# Editing a minibinder against RNA polymerase subunit sigma-24

The site on RNA polymerase subunit sigma-24 from Pseudonocardiaceae posed a problem of mixed chemistry. Its helices presented leucines and alanines beside arginines, a lysine, tyrosines and a histidine, so a binder had to cover nonpolar surface while accommodating charges and hydrogen-bonding groups. The starting design was a 68-residue minibinder that met this surface with two helices.

Target sequence: MDGDIRQRLVYGDHNALAEVYDSHGATVYAVALCVTGDAAVASEITVNAFVRLWDRPLTFDLSQASLQCWLAMTAHRLAVQWLRQNDPAPGERVAAERPVALAALPDLTRQAIELAYFDGRTYQQIAVELGIPAGTAKARLRAGLRELAAAL

Starting binder: NSFKGKSLEELEEILKIFKDVIQEKVSIVLSNDDVSEEFEKDVVVLTITLLIGIEILEKLIEEERRRQ

Folding the sequences together gives this model.
């Protein structure tokens, strides 16, 4: 249970960290690898994500996310940060790959998702770029996420 | 491809994890109007990234099942 693990980490229980790594290390590595495309970098990011958990277990807020999701988001943020610092054209590397599910989205929904994914746009930036209300851009991203998750 | 050489059981476990992460993060966004715009964008990027991985995994799982 995530609450039990968090408490043990706060008390400095090294076995709790090992259990978390055994349970979630593959997820953290897979996220980092998907973003960076580099196995050595993904391994480094994996280590860094678990170091962050070990150093500051109280930043893990169970009311906002499961441990798995917190670790996946941490790995994602570290991987994106790495790309910004080490790859002058990170969008080109990511832009070469498209899931089939993306093509199945309605045209306006897909457009918003593509701006977020390929260009790193938030919904406010999407709204400015397309000349639409911010609420419309937000709704399109959420509709896209709903459809992509439903297809799983 | 970083998933090659893994057993069928390992591939199926990773696939389930990718799907579970997407489902949970999307649920957080859709159930909370107050999440930041950066968080929403990050969940979109994560979702698409993991969907690419899911498509690769599904293909590899299918191929491995044919060998067995």
């Amino acid at each position: 249970m995530d609450g039990d693990i968090r408490q043990r980490l706060v008390y400095g229980d090294h076995n709790a960290l090992a259990e978390v790594y055994d349970s979630h290390g593959a997820t953290v590595y897979a996220v980092a690898l998907c973003v960076t495309g580099d196995a050595a970098v993904a391994s480094e990011i994996t280590v860094n994500a678990f170091v962050r958990l070990w150093d500051r277990p109280l930043t893990f807020d169970l009311s906002q996310a499961s441990l798995q999701c917190w670790l996946a988001m941490t790995a994602h943020r570290l991987a994106v940060q790495w790309l910004r610092q080490n790859d002058p054209a990170p969008g080109e590397r990511v832009a070469a790959e498209r899931p089939v599910a993306l093509a199945a989205l309605p045209d306006l929904t897909r457009q918003a998702i593509e701006l977020a994914y390929f260009d790193g746009r938030t919904y406010q930036q999407i709204a400015v770029e397309l000349g639409i209300p911010a609420g419309t851009a937000k709704a399109r991203l959420r509709a896209g996420l709903r459809e992509l998750a439903a297809a799983l | 491809n970083s998933f090659k050489g893994k057993s069928l059981e390992e591939l199926e476990e990773i696939l389930k994890i990718f799907k579970d992460v997407i489902q949970e993060k999307v649920s957080i966004v859709l159930s909370n109007d107050d999440v930041s715009e950066e968080f929403e964008k990050d969940v979109v990027v994560l979702t698409i990234t993991l969907l690419i991985g899911i498509e690769i995994l599904e293909k590899l799982i299918e191929e491995e099942r044919r060998r067995q």

All structures and binding changes were computed predictions, not measurements. Each variant was built on and compared with the best design so far, called the parent sequence. Residues belong to the binder unless assigned to the target.

## p.Glu37Asp/p.Glu40Val/p.Lys41Arg

Once these edits were introduced, the binder was predicted to be neither tighter nor weaker. Asp37 kept hydrogen bonds to target Thr122 and Gln124. Val40 exchanged a salt bridge with target Arg142 for nonpolar contact with target Leu141. Arg41 bonded to the target's Gly120 backbone but approached its positive Arg84, so gains and losses may have cancelled.

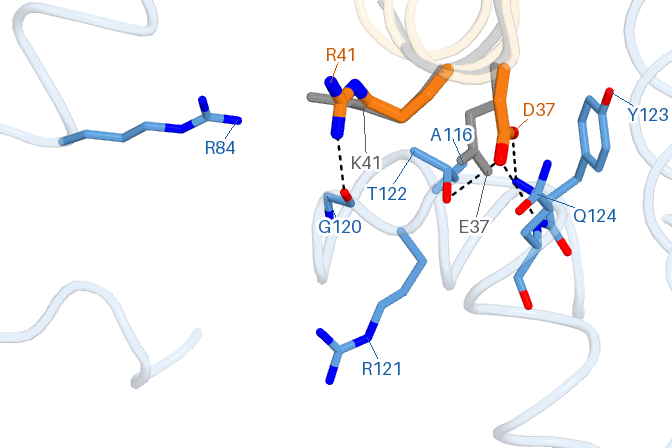
p.Lys41Arg/p.Glu37Asp near target Arg84, Gly120 and Thr122, with old side chains gray, new ones orange and target residues blue. In every panel, a dashed line is a polar contact in that particular model; a bond that most other predictions lack is treated as absent in the text.

## p.Leu30Arg/p.Ile48Thr/p.Ile52Ala

Modelling suggested that these edits did not affect recognition of the target. Arg30 lay beside the like charge of target Arg146. Thr48 traded target Ile113 for Leu102, and Ala52 lost target Glu97, but both smaller side chains still met target Pro99.

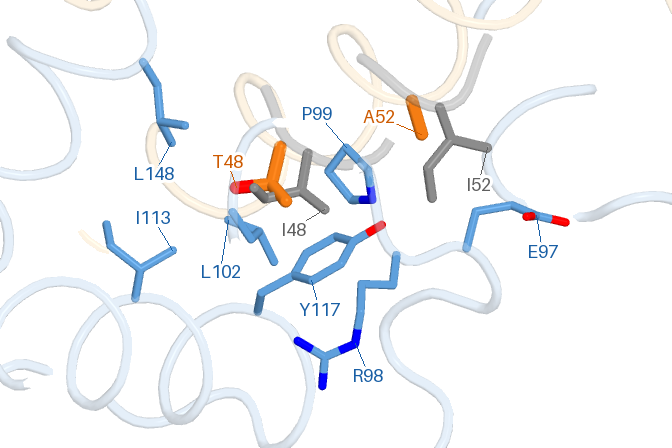
p.Ile48Thr/p.Ile52Ala near target Pro99, Leu102 and Ile113.

## p.Ile22Leu/p.Val44Trp/p.Leu46Ile

This combination was expected to lower affinity sharply. Leu22 kept the old contacts, while Ile46 moved from target His76 to Ala72. Val44 had nestled among target Ile113, Ala116 and Leu145, and tryptophan additionally reached target Leu141, Gly144 and Leu148. The large ring may have crowded this hollow, although its effect was not isolated.

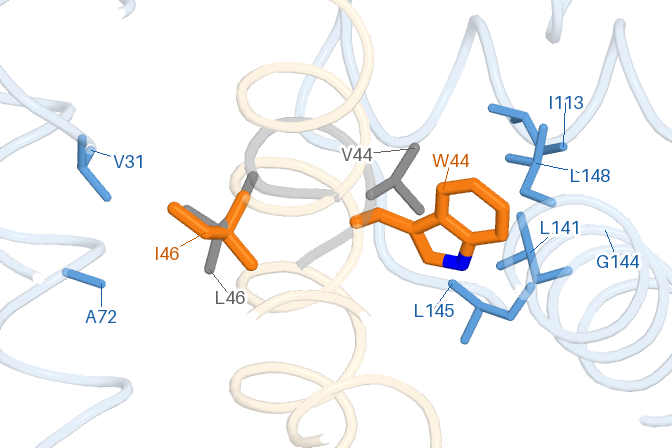
p.Val44Trp/p.Leu46Ile near target Ala72, Ile113 and Leu145.

## p.Val29Tyr/p.Glu37Leu/p.Val43Tyr/p.Val45Ser

Relative to the parent sequence, predicted binding persisted unchanged. Tyr29 preserved the backbone hydrogen bond to target Arg142, while Tyr43 and Ser45 only grazed the target. Leu37 stayed against target Thr122, Tyr123 and Gln124 without glutamate's hydrogen bonds, suggesting that those were dispensable.

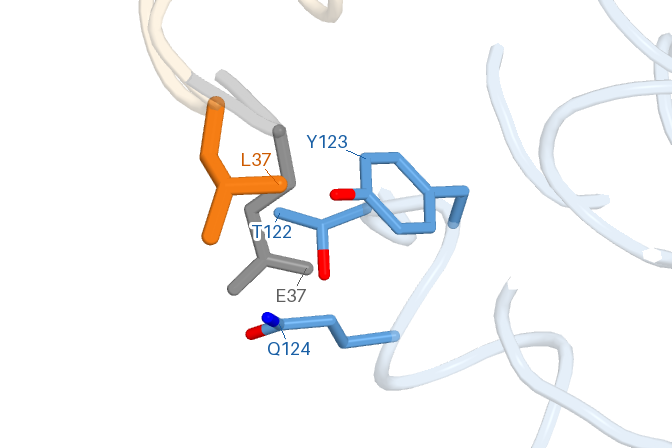
p.Glu37Leu beside target Thr122, Tyr123 and Gln124.

## p.Val29Asp/p.Phe39Trp/p.Val44Leu/p.Leu50Trp

With these edits, the design became a much weaker binder in the prediction. Asp29 lost valine's side-chain contacts with target Arg142 and Leu145, and Leu44 left target Ile113 and Ala116. Trp39 moved from target Met73 to Gln64, while Trp50 settled against target Val31 and Ala72. Poorer nonpolar fit at positions 29 and 44 was a plausible cause.

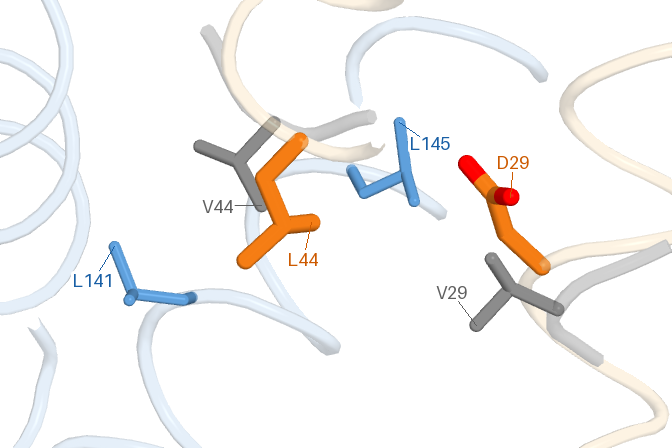
p.Val44Leu/p.Val29Asp near target Leu141 and Leu145, with the old binder superimposed on the new pose.

## p.Phe18Tyr/p.Glu37Asp/p.Glu40Ile

The model suggested that recognition was unaffected. Tyr18 retained target Ala30 but lost Cys34, and Asp37 hydrogen-bonded to target Gln124. Like valine earlier, Ile40 reached target Leu141, which perhaps compensated for the missing salt bridge.

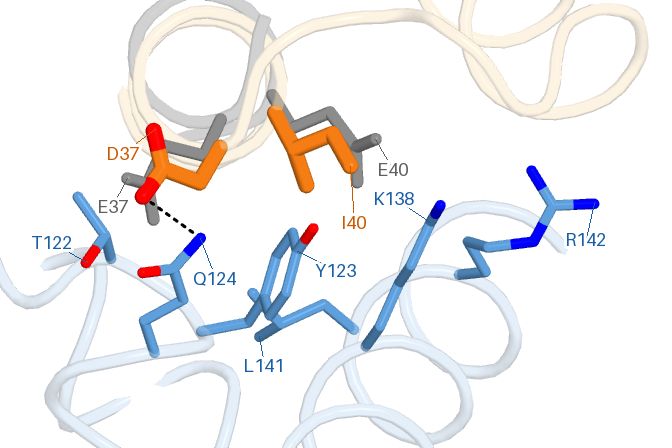
p.Glu37Asp/p.Glu40Ile near target Gln124, Leu141 and Arg142.

## p.Ile28Phe/p.Asn32Asp/p.Glu37Asp/p.Phe39Met

These edits were expected to leave affinity intact. Phe28 and Met39 both met target Gln64, leaving target Ala65 and Met73 respectively, and Asp37 stayed in place without hydrogen bonds. Asp32 kept the bond to target Arg142, which ran through the binder's backbone and so needed no particular side chain.

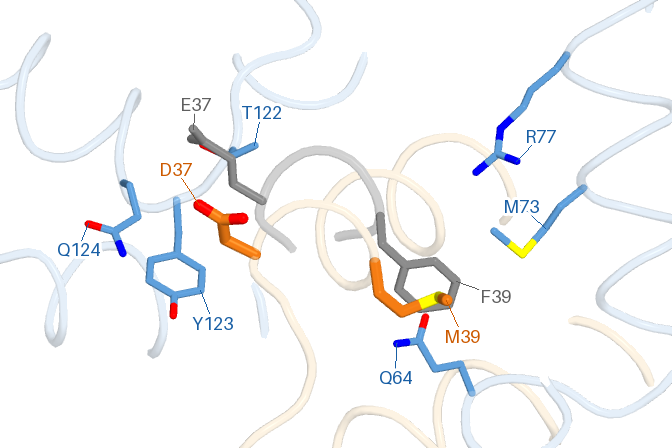
p.Glu37Asp/p.Phe39Met near target Gln64, Met73 and Thr122.

## p.Asp20Ile/p.Leu30Val/p.Asp42Lys/p.Leu46Phe

Compared with the parent sequence, computed binding held steady. Ile20 remained peripheral, Val30 kept leucine's partners, and Lys42 lost touch with target Met73. Phe46 extended from target His76 onto Ala72 and Met73, but the wider coverage brought no net benefit in this combination.

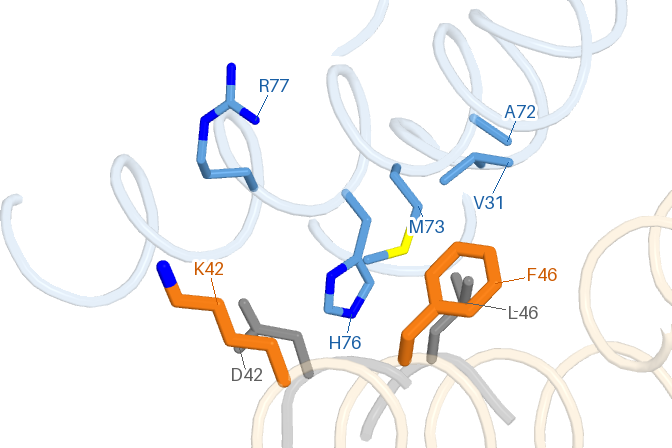
p.Leu46Phe/p.Asp42Lys near target Ala72, Met73 and His76.

## p.Glu24Phe/p.Glu37Ser/p.Thr49Asn

Once edited this way, the binder was modelled as neither tighter nor weaker. Phe24 gave up hydrogen bonds to target Ser66 and reached target Met73, while Ser37 bonded to target Gln124. Asn49 left target Cys34 and hydrogen-bonded to target His76 and Tyr117, possibly offsetting the losses.

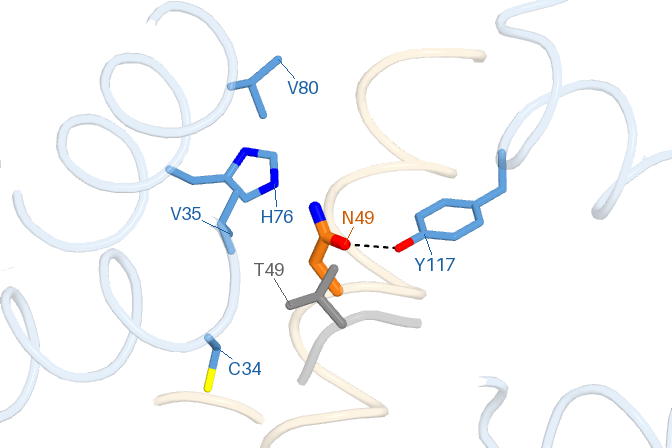
p.Thr49Asn near target Cys34, His76 and Tyr117.

## p.Val29Trp/p.Glu37Tyr/p.Asp42Gln/p.Ile52Asp

Modelling suggested that this set hindered recognition. Trp29 added contact with target Leu141, and Gln42 bonded to target Arg77. However, Tyr37 retained only target Thr122, and Asp52 largely withdrew from target Glu97 and Pro99. Since alanine had been tolerated at position 52, a negative charge near the target's glutamate may have mattered more than lost bulk.

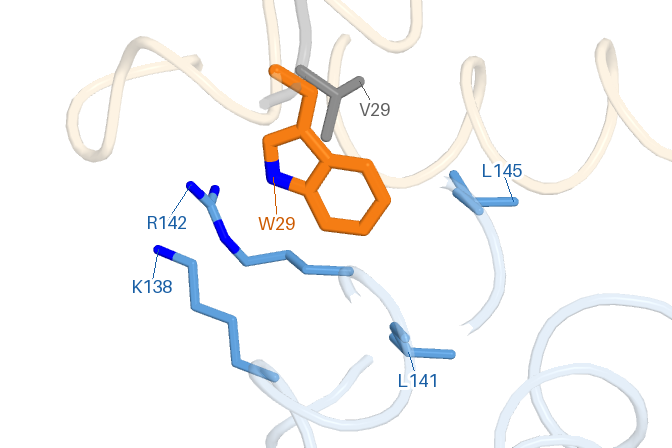
p.Val29Trp near target Leu141, Arg142 and Leu145.

## p.Val35Tyr/p.Glu37Ser/p.Lys41Trp/p.Leu46Asn

This variant was expected to retain the parent sequence's affinity. The binder shifted, with Trp41 leaving target Arg121 and Thr122 for His76 and Ala116, and Asn46 moving from target His76 to Cys69 and Met73. Ser37 bonded to target Gln124, while Tyr35 found no lasting partner.

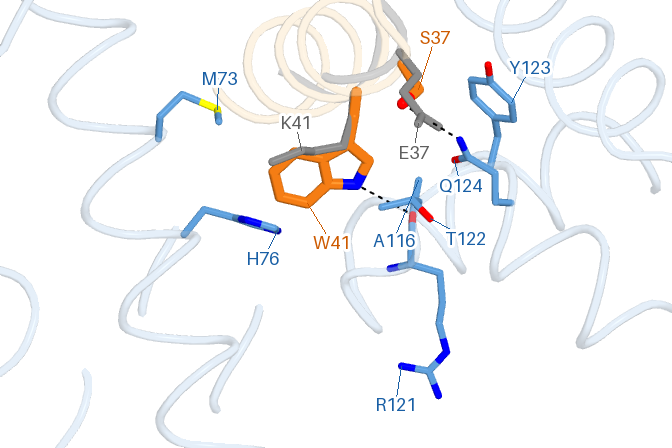
p.Lys41Trp/p.Glu37Ser near target His76, Ala116 and Gln124, with the old binder superimposed on the new pose.

## p.Glu24His/p.Asp33Gln/p.Ile48Asn

Relative to the parent sequence, predicted binding improved, and all three edits were carried forward. His24 lost the hydrogen bonds to target Ser66. Gln33 kept its backbone bond to target Lys138 without the salt bridge, and Asn48 retained target Pro99 and Tyr117 but not Ile113. These changes, mostly losses, did not explain the gain.

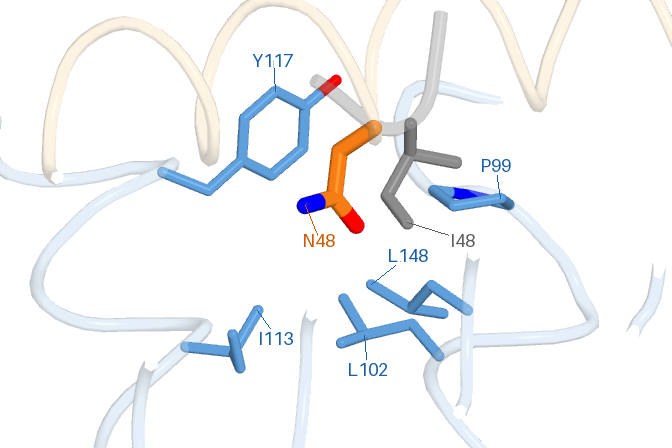
p.Ile48Asn near target Pro99, Ile113 and Tyr117.

## p.Asn32Asp/p.Gln33Trp/p.Glu40Trp/p.Asp42Asn

Once these edits were introduced, the binder was predicted to be weaker. Asp32 formed a salt bridge with target Arg142 and Asn42 touched target Met73, but Trp33 lost the backbone bond to target Lys138. Trp40 gave up its salt bridge and spread onto target Leu141 and Leu145. Valine and isoleucine had been tolerated there, so bulk at position 40 or the loosened loop seemed likelier causes than lost charge.

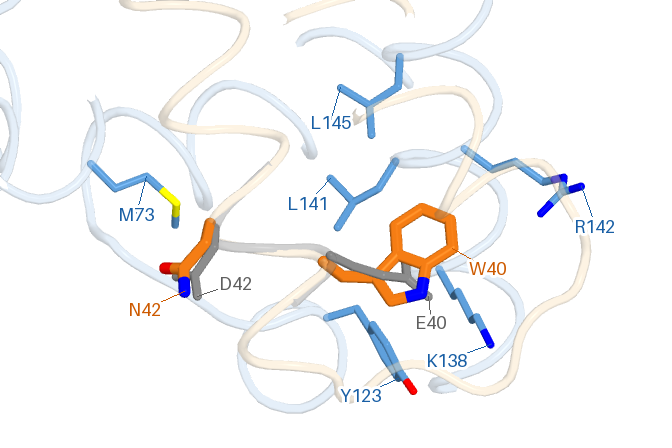
p.Glu40Trp/p.Asp42Asn near target Met73, Leu141 and Arg142, with the old binder superimposed on the new pose.

## p.Ser2Pro/p.Val21Leu/p.Val45Gln/p.Thr49His

The model suggested that these edits enhanced recognition, and the variant became the parent sequence. In a shifted pose, Pro2 met target Leu33 and Leu21 met target Cys69 and Ala72, where their predecessors had lacked stable contacts. The longer Gln45 hydrogen-bonded to the backbone of target Ala116, which valine had only brushed. His49 left target Val31 to lie against target Val35, His76 and Tyr117, bonding to that histidine. Longer polar side chains apparently suited this partly aromatic patch, though no edit was tested alone.

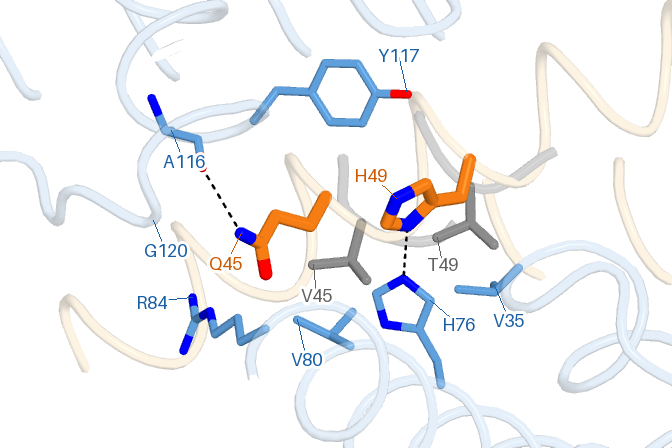
p.Thr49His/p.Val45Gln near target His76, Ala116 and Tyr117.

## p.Gln45Ala/p.Asn48Ile/p.His49Thr

These edits were expected to lower affinity. Ala45 lost the bond to target Ala116, while Ile48 regained target Ile113. Thr49 still bonded to target His76 but lost target Val35 and Tyr117. Because Pro2 and Leu21 remained, the result supported a contribution from Gln45, Asn48 and His49 as a group.

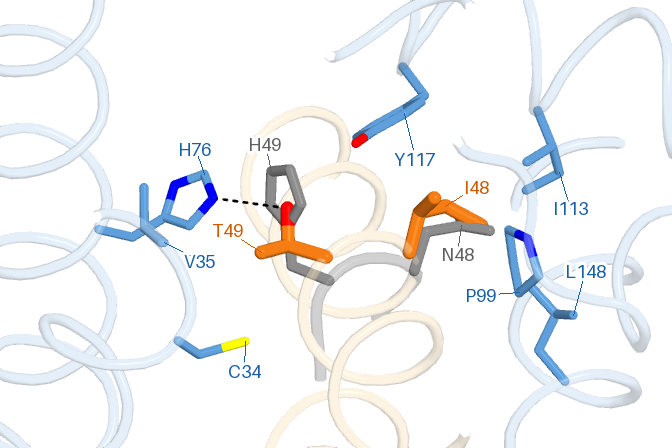
p.His49Thr/p.Asn48Ile near target Val35, His76, Ile113 and Tyr117.

## p.Ile17Tyr/p.Asn32Glu/p.Lys41Trp

Against the parent sequence, predicted binding was essentially unchanged, and the edits were not kept. Tyr17 added target Gln68, and Glu32 preserved the backbone bond to target Arg142. Trp41 removed a like charge near target Arg84 and bonded to target Gly120, perhaps balanced by losses elsewhere, including the bond from Gln33 to target Lys138.

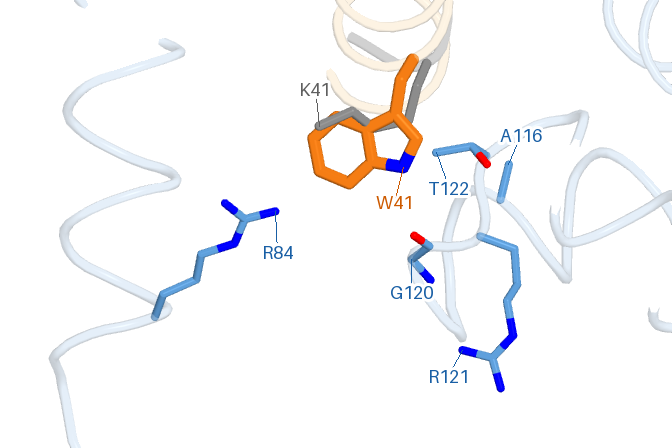
p.Lys41Trp near target Arg84, Gly120 and Thr122.

## The resulting design and what the target favored

The best design carried p.Ser2Pro/p.Val21Leu/p.Glu24His/p.Asp33Gln/p.Val45Gln/p.Ile48Asn/p.Thr49His. It was predicted to bind better than the starting binder, with a confidently modelled interface.

Final binder: NPFKGKSLEELEEILKIFKDLIQHKVSIVLSNQDVSEEFEKDVVQLTNHLLIGIEILEKLIEEERRRQ

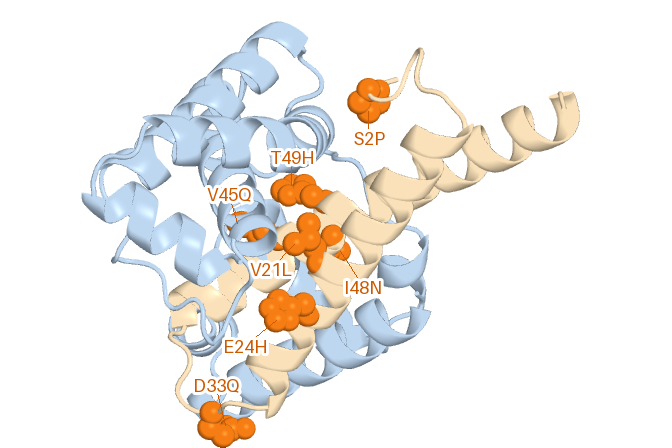
The whole final complex, with the target pale blue, the binder pale orange and side chains differing from the start as orange spheres.

The predictions favored a nonpolar core, with Phe18 and Leu21 covering target Ala30 and Ala72, and Ile22, Val26, Val29, Val43, Val44 and Leu51 lining the target from Leu145 to Leu152. Beside that core they preferred neutral polar side chains, Gln45, Asn48 and His49 together, around target Tyr117. Hydrogen bonding at position 49 did not appear sufficient by itself, since asparagine and threonine also offered it.

The backbone at positions 29, 32 and 33 held target Arg142 and Lys138, while positions 37 and 41 accepted varied chemistry. The clearest choice to avoid was enlarging Val44, an edit common to both of the largest predicted losses. Aspartate at 29 or 52 and tryptophan at 33 or 40 also looked unfavorable, although each was tested only alongside other edits.